Mutating an antibody Fv against a halobacterial PH domain-containing protein

The target was a PH domain-containing protein from Halobacteria, possibly a single domain of it.

Target sequence: MVVDTGEEQKRTLVYREIIDRFWILWLMIEVRHDSVAVRLSPFQRSFRQISFREIDDIRITTYSSTTYDGWHWGLRRSSGGDTVYRLRGSRGVELVLTTGTRIFIGTQQPADLKAAITRAMESERAVE

Starting Fv, with VH and VL each numbered sequentially: VH: QVQLQQSRAELARPGASVKMSCKASGYTSTDDLAQWVKQRPGQALEWIGYIDLEEDEIKNNQKFKDKATLTADKSSSTAYMQLSSLTSDDSAVYYCARRMKRPQYWGQGTTLTVSS VL: DIVLTQSPAILSVTPGDSVSLSCRASQSVDYYFHWYQQRSHESPRLLITYTYVRQSGIPSRFSGNGSGTDFTLNINSVETEDFGMYFCQQSDSTPWTFGGGTKLEIK

Co-folded model of the target and the binder:
Amino acid sequence: MVVDTGEEQKRTLVYREIIDRFWILWLMIEVRHDSVAVRLSPFQRSFRQISFREIDDIRITTYSSTTYDGWHWGLRRSSGGDTVYRLRGSRGVELVLTTGTRIFIGTQQPADLKAAITRAMESERAVE
Amino acid sequence: QVQLQQSRAELARPGASVKMSCKASGYTSTDDLAQWVKQRPGQALEWIGYIDLEEDEIKNNQKFKDKATLTADKSSSTAYMQLSSLTSDDSAVYYCARRMKRPQYWGQGTTLTVSS
Amino acid sequence: DIVLTQSPAILSVTPGDSVSLSCRASQSVDYYFHWYQQRSHESPRLLITYTYVRQSGIPSRFSGNGSGTDFTLNINSVETEDFGMYFCQQSDSTPWTFGGGTKLEIK
């Protein structure tokens, strides 16, 4: 078994949130020193990392079925690459990527998540 | 232990309405989604819709939009389905299933017979 | 609506046999796919949810696999209590839909 190299990145976490629904579905959200990482168990074995360099905009918004190709719990990916990670409620943080692709991350703490991403991005730029 | 109790069998005339219930007991959860399913004898299951008690959202199969109305009473943990304008095609067993914590629970079914 | 086509319609087996039940979706449903058992005169019972996840209390002889459009329920060493109807269901898109069923019967 390959050891998860994310062990060191977890030591530098700025923010972590775990949302579960129906006890089978887990959405884990991490803000790391250089990225936002999301994983939806059991469908993903590893985190998807979204580098801060890929992010153009961060918005607090409400999930809508007309925006993200229908109503869905869990992970939904559109043909254009837009992605929804959602288990509870309709509020979340939308990441607009440099490609124009949007990633919606459902969270119980949208203001805290956005603030954590913003602070981590500022800190990354300062070190560079 | 979670128990789902559906309302008793119904005999109705064409054109009438009936309201069925599905009560959960022995459990409280923030994850409570009640779905309703129709099964005619010897046939497959047909999805009518769900009501998400946590999110206060209803989704209906369009086929049943004017036939079935889903409601719930959170304080008694009871989901309801009203069938209107009954015809003989509505004669079936109607199940409710509640996805809460573990496991998914099904009621015993409510048999509806519509006859003139 | 997403159509689920189950095959075969009937499987006749002897206890101890291993079997696979197939369900094909008319379009991709990712992994939002579920298997149910319905014994004679009983309510349906969830066996497998999200393609692979066995419900609490379901014996390990039941397993699921597949993705997208093609899904399989495996039963290793069929036991006498396993005879009955098996239905697949998708929950990727509303309306949620069920397959027509496979009857597992004793040979």

Binding was never measured, and all structures and effects described here came from computational prediction.

1. The first mutant carried VH E57I, in CDR-H2, where Glu57 only grazed target Trp71. Predicted affinity increased, and this mutant became the current lead. Ile57 packed against Trp71, and elsewhere VH Glu54 gained a salt bridge to target Arg21 while VL Val53 came to rest on target Pro42. A hydrocarbon side chain probably suited the indole ring better than a carboxylate did.

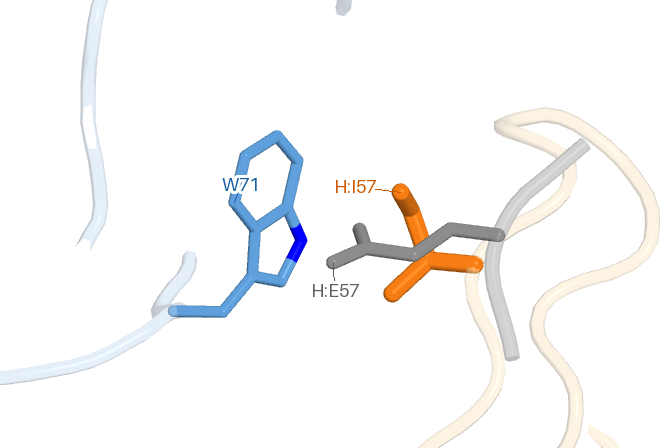
VH E57I beside target Trp71, with the old side chain in gray, the new one in orange and the target in blue. Dashes in these pictures mark polar contacts in a single prediction; the text goes by what most predictions agree on, which may be fewer bonds.

2. VH D52G replaced Asp52, a CDR-H2 residue that formed a salt bridge with target Arg21. The mutant was predicted to bind far more weakly than the current lead and was dropped. It could not be placed reliably on the target. Glycine offered no charge to pair with the arginine, and may also have loosened the loop.

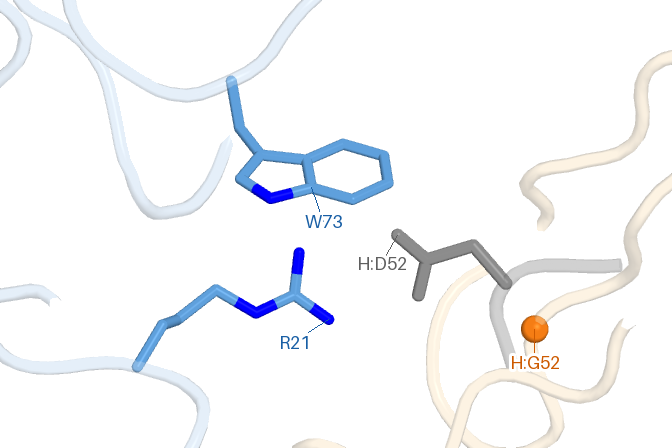
VH D52G, superimposed on the earlier design's pose, with target Arg21 and Trp73.

3. VL Y50G altered CDR-L2, where Tyr50 lay against target Ile24, Leu25 and Phe43. The predicted effect was strongly negative, and the tyrosine stayed. No dependable binding mode emerged. Removing the ring presumably left this hydrophobic patch without its main partner.

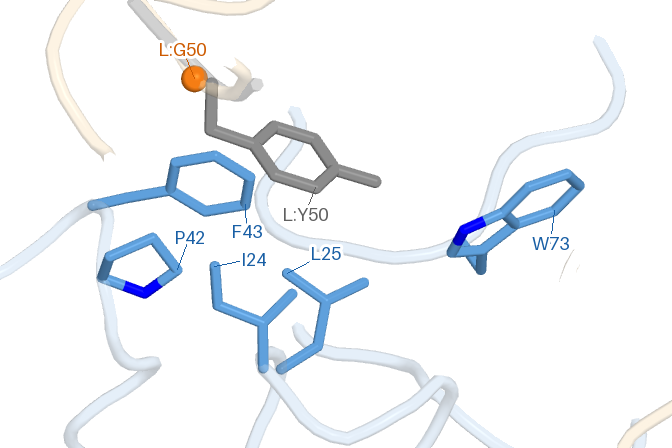
VL Y50G, overlaid on the earlier design's pose, with target Ile24, Leu25, Pro42, Phe43 and Trp73.

4. VH R102D reversed a charge in CDR-H3, where Arg102 made only glancing contact with target Trp23. The mutation was predicted to improve binding and joined E57I in the current lead. Asp102 merely brushed target Phe22 and Trp23. Elsewhere, VH Glu55 began to pack against target Arg88, and VL Val53 lost touch with target Ile24. These contacts did not clearly explain the gain, although a more negative binder may have suited a site rich in arginine.

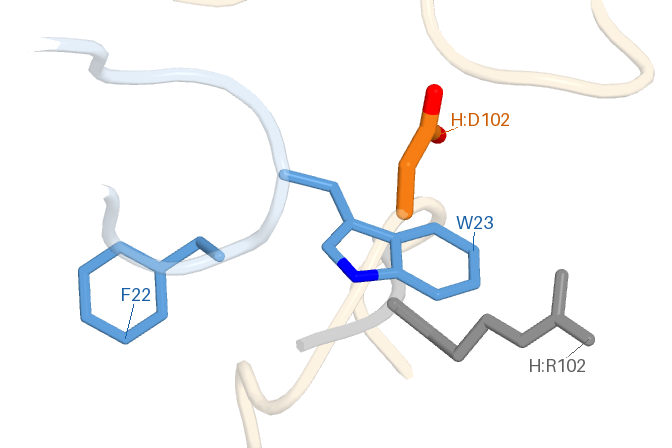
VH R102D next to target Phe22 and Trp23.

5. VL Y50R put arginine in place of the tyrosine that covered target Ile24, Leu25 and Phe43. Predicted affinity decreased sharply, so the current lead was kept. The position of the mutant on the target was uncertain. Arginine supplied bulk, but a flexible, charged side chain was probably a poor substitute for an aromatic ring on a nonpolar surface.

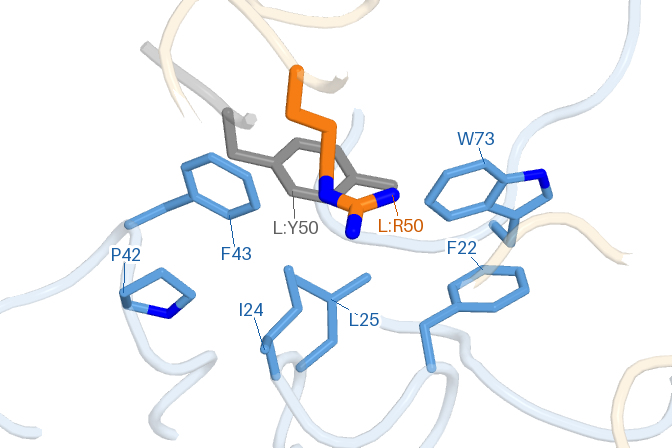
VL Y50R among target Phe22, Ile24, Leu25, Pro42, Phe43 and Trp73.

6. VH D52N exchanged the aspartate paired with target Arg21 for its neutral amide. This was predicted to impair binding severely and was not retained. The model gave no trustworthy arrangement of the complex. Because asparagine is nearly the same size and shape as aspartate, the result suggested that the negative charge itself mattered.

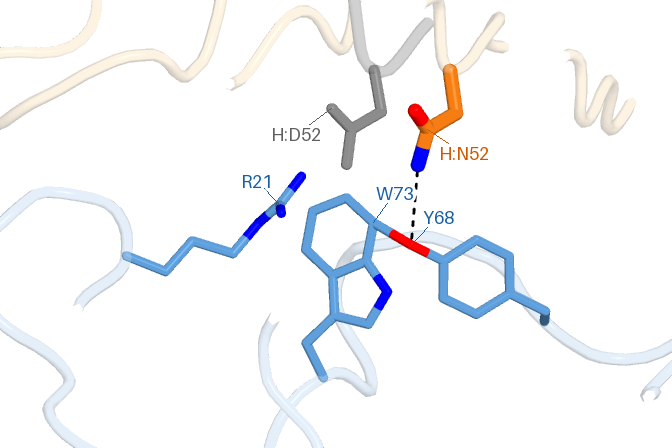
VH D52N with target Arg21, Tyr68 and Trp73.

7. VH K101R swapped one basic residue for another in CDR-H3, where Lys101 rested on target Trp23. Predicted affinity was essentially unchanged, and the current lead kept its lysine. Arg101 leaned on the same tryptophan. Both side chains can lay a long stalk and a positive charge against an indole ring, which may be why they were interchangeable.

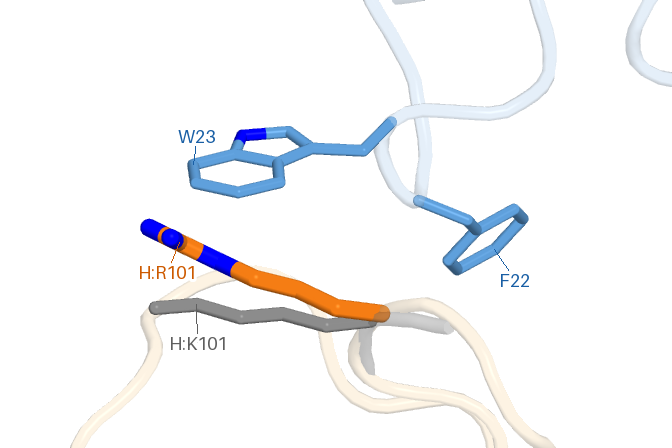
VH K101R beside target Phe22 and Trp23.

8. VH I57W introduced a large aromatic residue where Ile57 packed against target Trp71. The mutant was predicted to bind much more weakly and was set aside. Its docking was too uncertain to assign contacts. The likeliest reading was that the space beside Trp71 could accept a modest hydrophobic group but not a second indole.

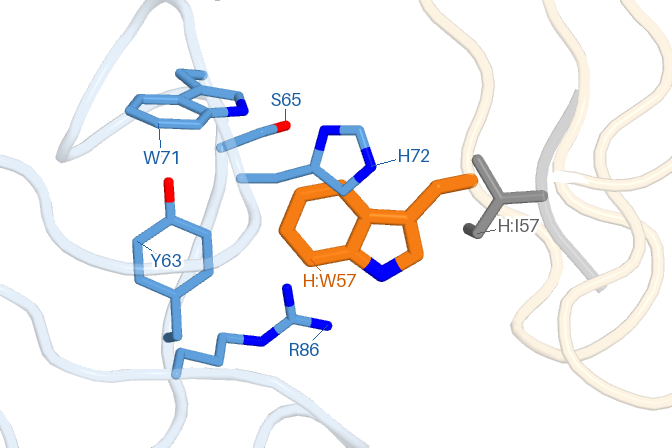
VH I57W with target Tyr63, Ser65, Trp71, His72 and Arg86.

9. VL Y50F removed just the hydroxyl from the tyrosine lying on target Ile24, Leu25 and Phe43. The predicted effect was neutral, and Tyr50 remained in the current lead. Phe50 preserved that packing and also reached target Pro42. Set beside the glycine and arginine mutants, this implied that the ring did the work and the hydroxyl was dispensable.

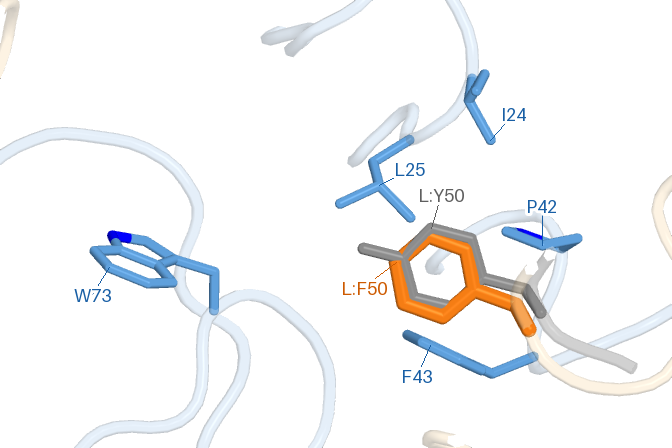
VL Y50F among target Ile24, Leu25, Pro42, Phe43 and Trp73.

10. VH I57V shortened by one carbon the side chain that sat against target Trp71. This mutant was predicted to bind more tightly and became the current lead, now carrying Val57 and Asp102 in VH. Valine still packed on Trp71, so the contacts alone did not account for the improvement. A snug space favoring a compact nonpolar residue would fit the whole series, in which valine led, followed by isoleucine, with glutamate and tryptophan behind.

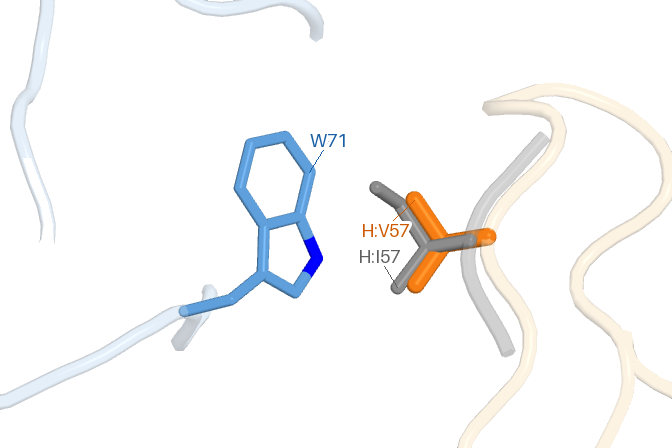
VH I57V beside target Trp71.

11. VL Y50R was tried again, this time with VH Val57 present, replacing the tyrosine that packed on target Ile24, Leu25 and Phe43. Once more the predicted effect was strongly negative, and the mutation was discarded. As before, no convincing complex was obtained. The change in CDR-H2 had apparently done nothing to relieve the need for a ring in CDR-L2.

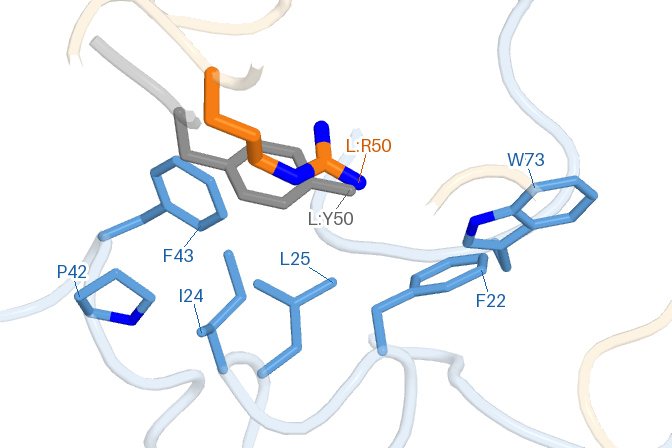
VL Y50R in the VH Val57 background, with target Phe22, Ile24, Leu25, Pro42, Phe43 and Trp73.

12. VH D52E lengthened the acidic side chain that formed a salt bridge with target Arg21. Predicted affinity decreased greatly, and Asp52 was kept. Glu52 still paired with Arg21, but VH Glu54 lost a salt bridge to target Arg88, and VH Glu55 lost its hydrogen bond to the backbone of target Gly89. The extra methylene probably nudged CDR-H2 out of register. Together with the glycine and asparagine mutants, this suggested that the position required both the charge and the short reach of aspartate.

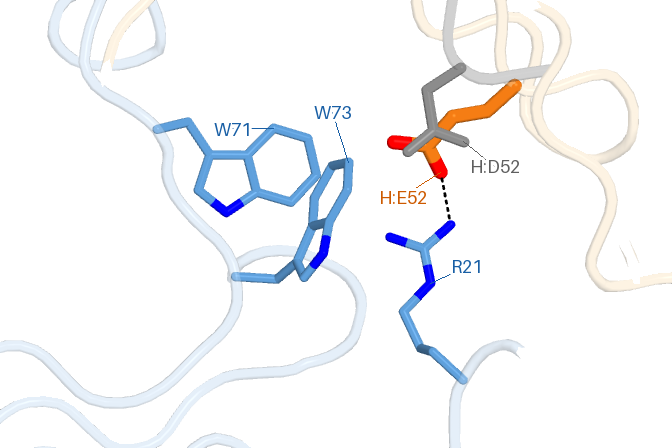
VH D52E with target Arg21, Trp71 and Trp73.

13. VL Y32I changed CDR-L1, where Tyr32 packed against target Phe43 and Arg76 and made a hydrogen bond to the backbone of target Leu75. The mutation was predicted to impair binding heavily, leaving the current lead in place. The mutant had no well-defined placement on the target. Isoleucine lacks both the flat ring and the hydroxyl, and either loss could have been responsible.

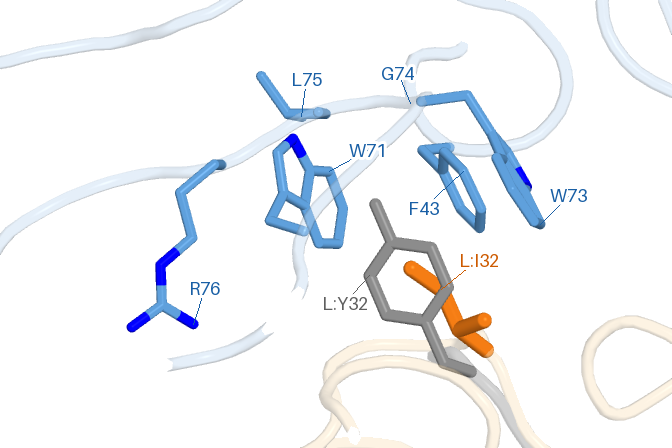
VL Y32I with target Phe43, Trp71, Trp73, Gly74, Leu75 and Arg76.

14. VH E55M replaced the CDR-H2 glutamate that was hydrogen bonded to the backbone of target Gly89. Predicted affinity decreased steeply, so Glu55 stayed. The model could not settle on how this mutant bound. Methionine has a similar length but is uncharged and a poor hydrogen-bond acceptor, so it probably could not hold this part of the loop to the target.

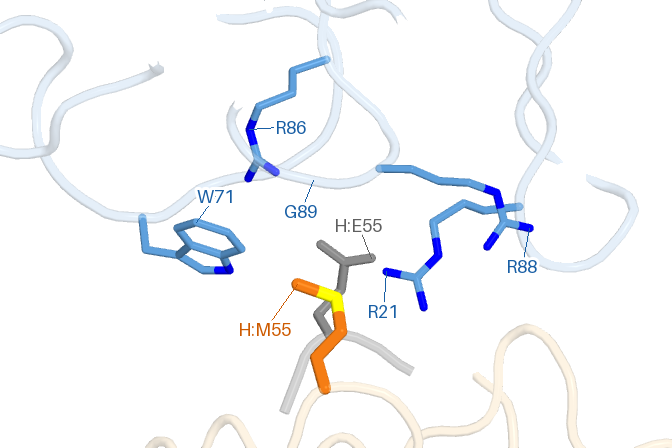
VH E55M, placed on the earlier design's pose, with target Arg21, Trp71, Arg86, Arg88 and Gly89.

15. VH D32M altered CDR-H1, where Asp32 had only marginal contact with target Phe22. The mutant was predicted to bind far more weakly and was not carried forward. Met32 made no consistent contact with the target. VH Asp102 no longer packed on target Ile24, as it had in the current lead, and VH Asp31 was no longer close to the like-charged target Asp20. That second change should, if anything, have helped, so the contacts explained the large drop poorly. Asp32 may have acted indirectly, by shaping the loops or adding negative charge.

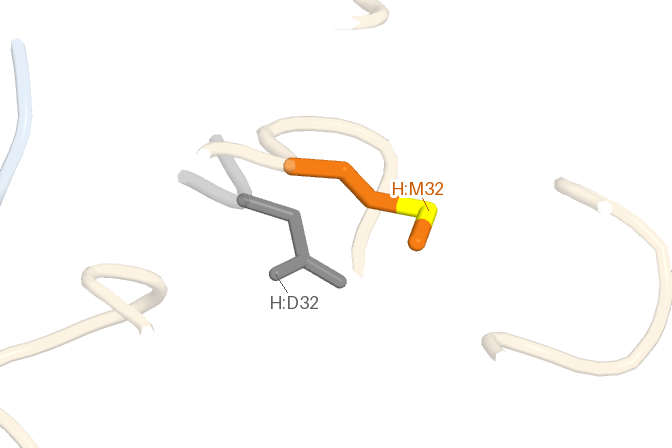
VH D32M, with no target residue near enough to be drawn.

16. VL Y50M substituted a flexible nonpolar side chain for the tyrosine on target Ile24, Leu25 and Phe43. The predicted effect was large and negative, and the current lead stood. No reliable model of the bound mutant was found. Hydrophobicity alone seemed insufficient, since only the flat, rigid rings of tyrosine and phenylalanine had sustained predicted binding here.

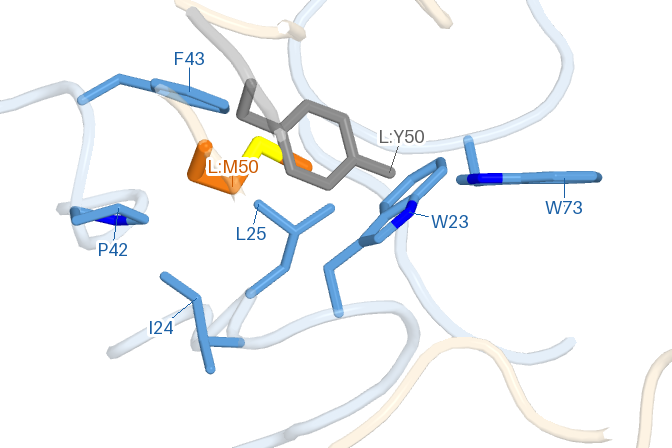
VL Y50M among target Trp23, Ile24, Leu25, Pro42, Phe43 and Trp73.

The best design overall was mutant 10, which differed from the start by VH E57V+R102D. It was predicted to bind much more tightly than the starting Fv, and its interface was modelled with confidence.

Final sequence: VH: QVQLQQSRAELARPGASVKMSCKASGYTSTDDLAQWVKQRPGQALEWIGYIDLEEDVIKNNQKFKDKATLTADKSSSTAYMQLSSLTSDDSAVYYCARRMKDPQYWGQGTTLTVSS VL: DIVLTQSPAILSVTPGDSVSLSCRASQSVDYYFHWYQQRSHESPRLLITYTYVRQSGIPSRFSGNGSGTDFTLNINSVETEDFGMYFCQQSDSTPWTFGGGTKLEIK

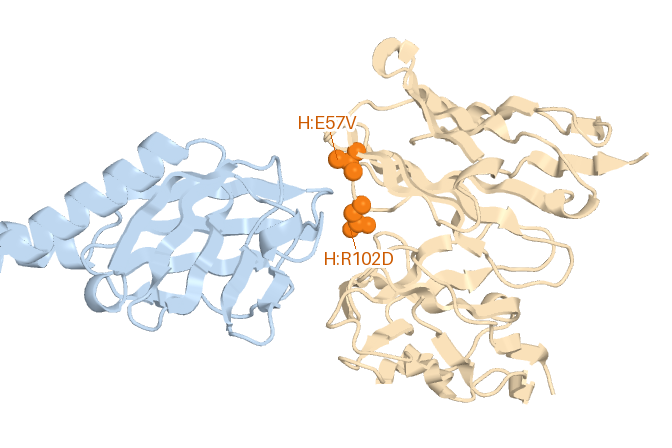
The final complex, with the target in pale blue, the Fv in pale orange and the side chains that differ from the start as orange spheres.

Against this target, the predictions favored acidic residues facing the arginines. VH Asp52 paired with target Arg21 and tolerated none of the replacements tried, even glutamate. VH Glu55 held the backbone of target Gly89 and could not be exchanged for methionine. Further salt bridges, not probed by mutation, ran from VH Asp31 to target Arg21 and Arg88, from VH Glu54 to target Arg88, and from VL Asp92 to target Arg76. Aspartate was also preferred to arginine at VH 102 and to methionine at VH 32, although neither position formed a salt bridge with the target.

On the nonpolar surfaces, the predictions favored a close match of shape. Target Ile24, Leu25 and Phe43 called for an aromatic ring at VL 50, either tyrosine or phenylalanine. Tyrosine at VL 32 combined packing on target Phe43 and Arg76 with a hydrogen bond to the backbone of target Leu75. Target Trp71 was best served by a small branched residue at VH 57, with valine ahead of isoleucine, while target Trp23 accepted lysine or arginine at VH 101. The changes to avoid, by these predictions, were neutralizing or lengthening VH Asp52, trading VH Asp32 or Glu55 for methionine, removing the ring at VL 32 or VL 50, and placing a bulky residue at VH 57.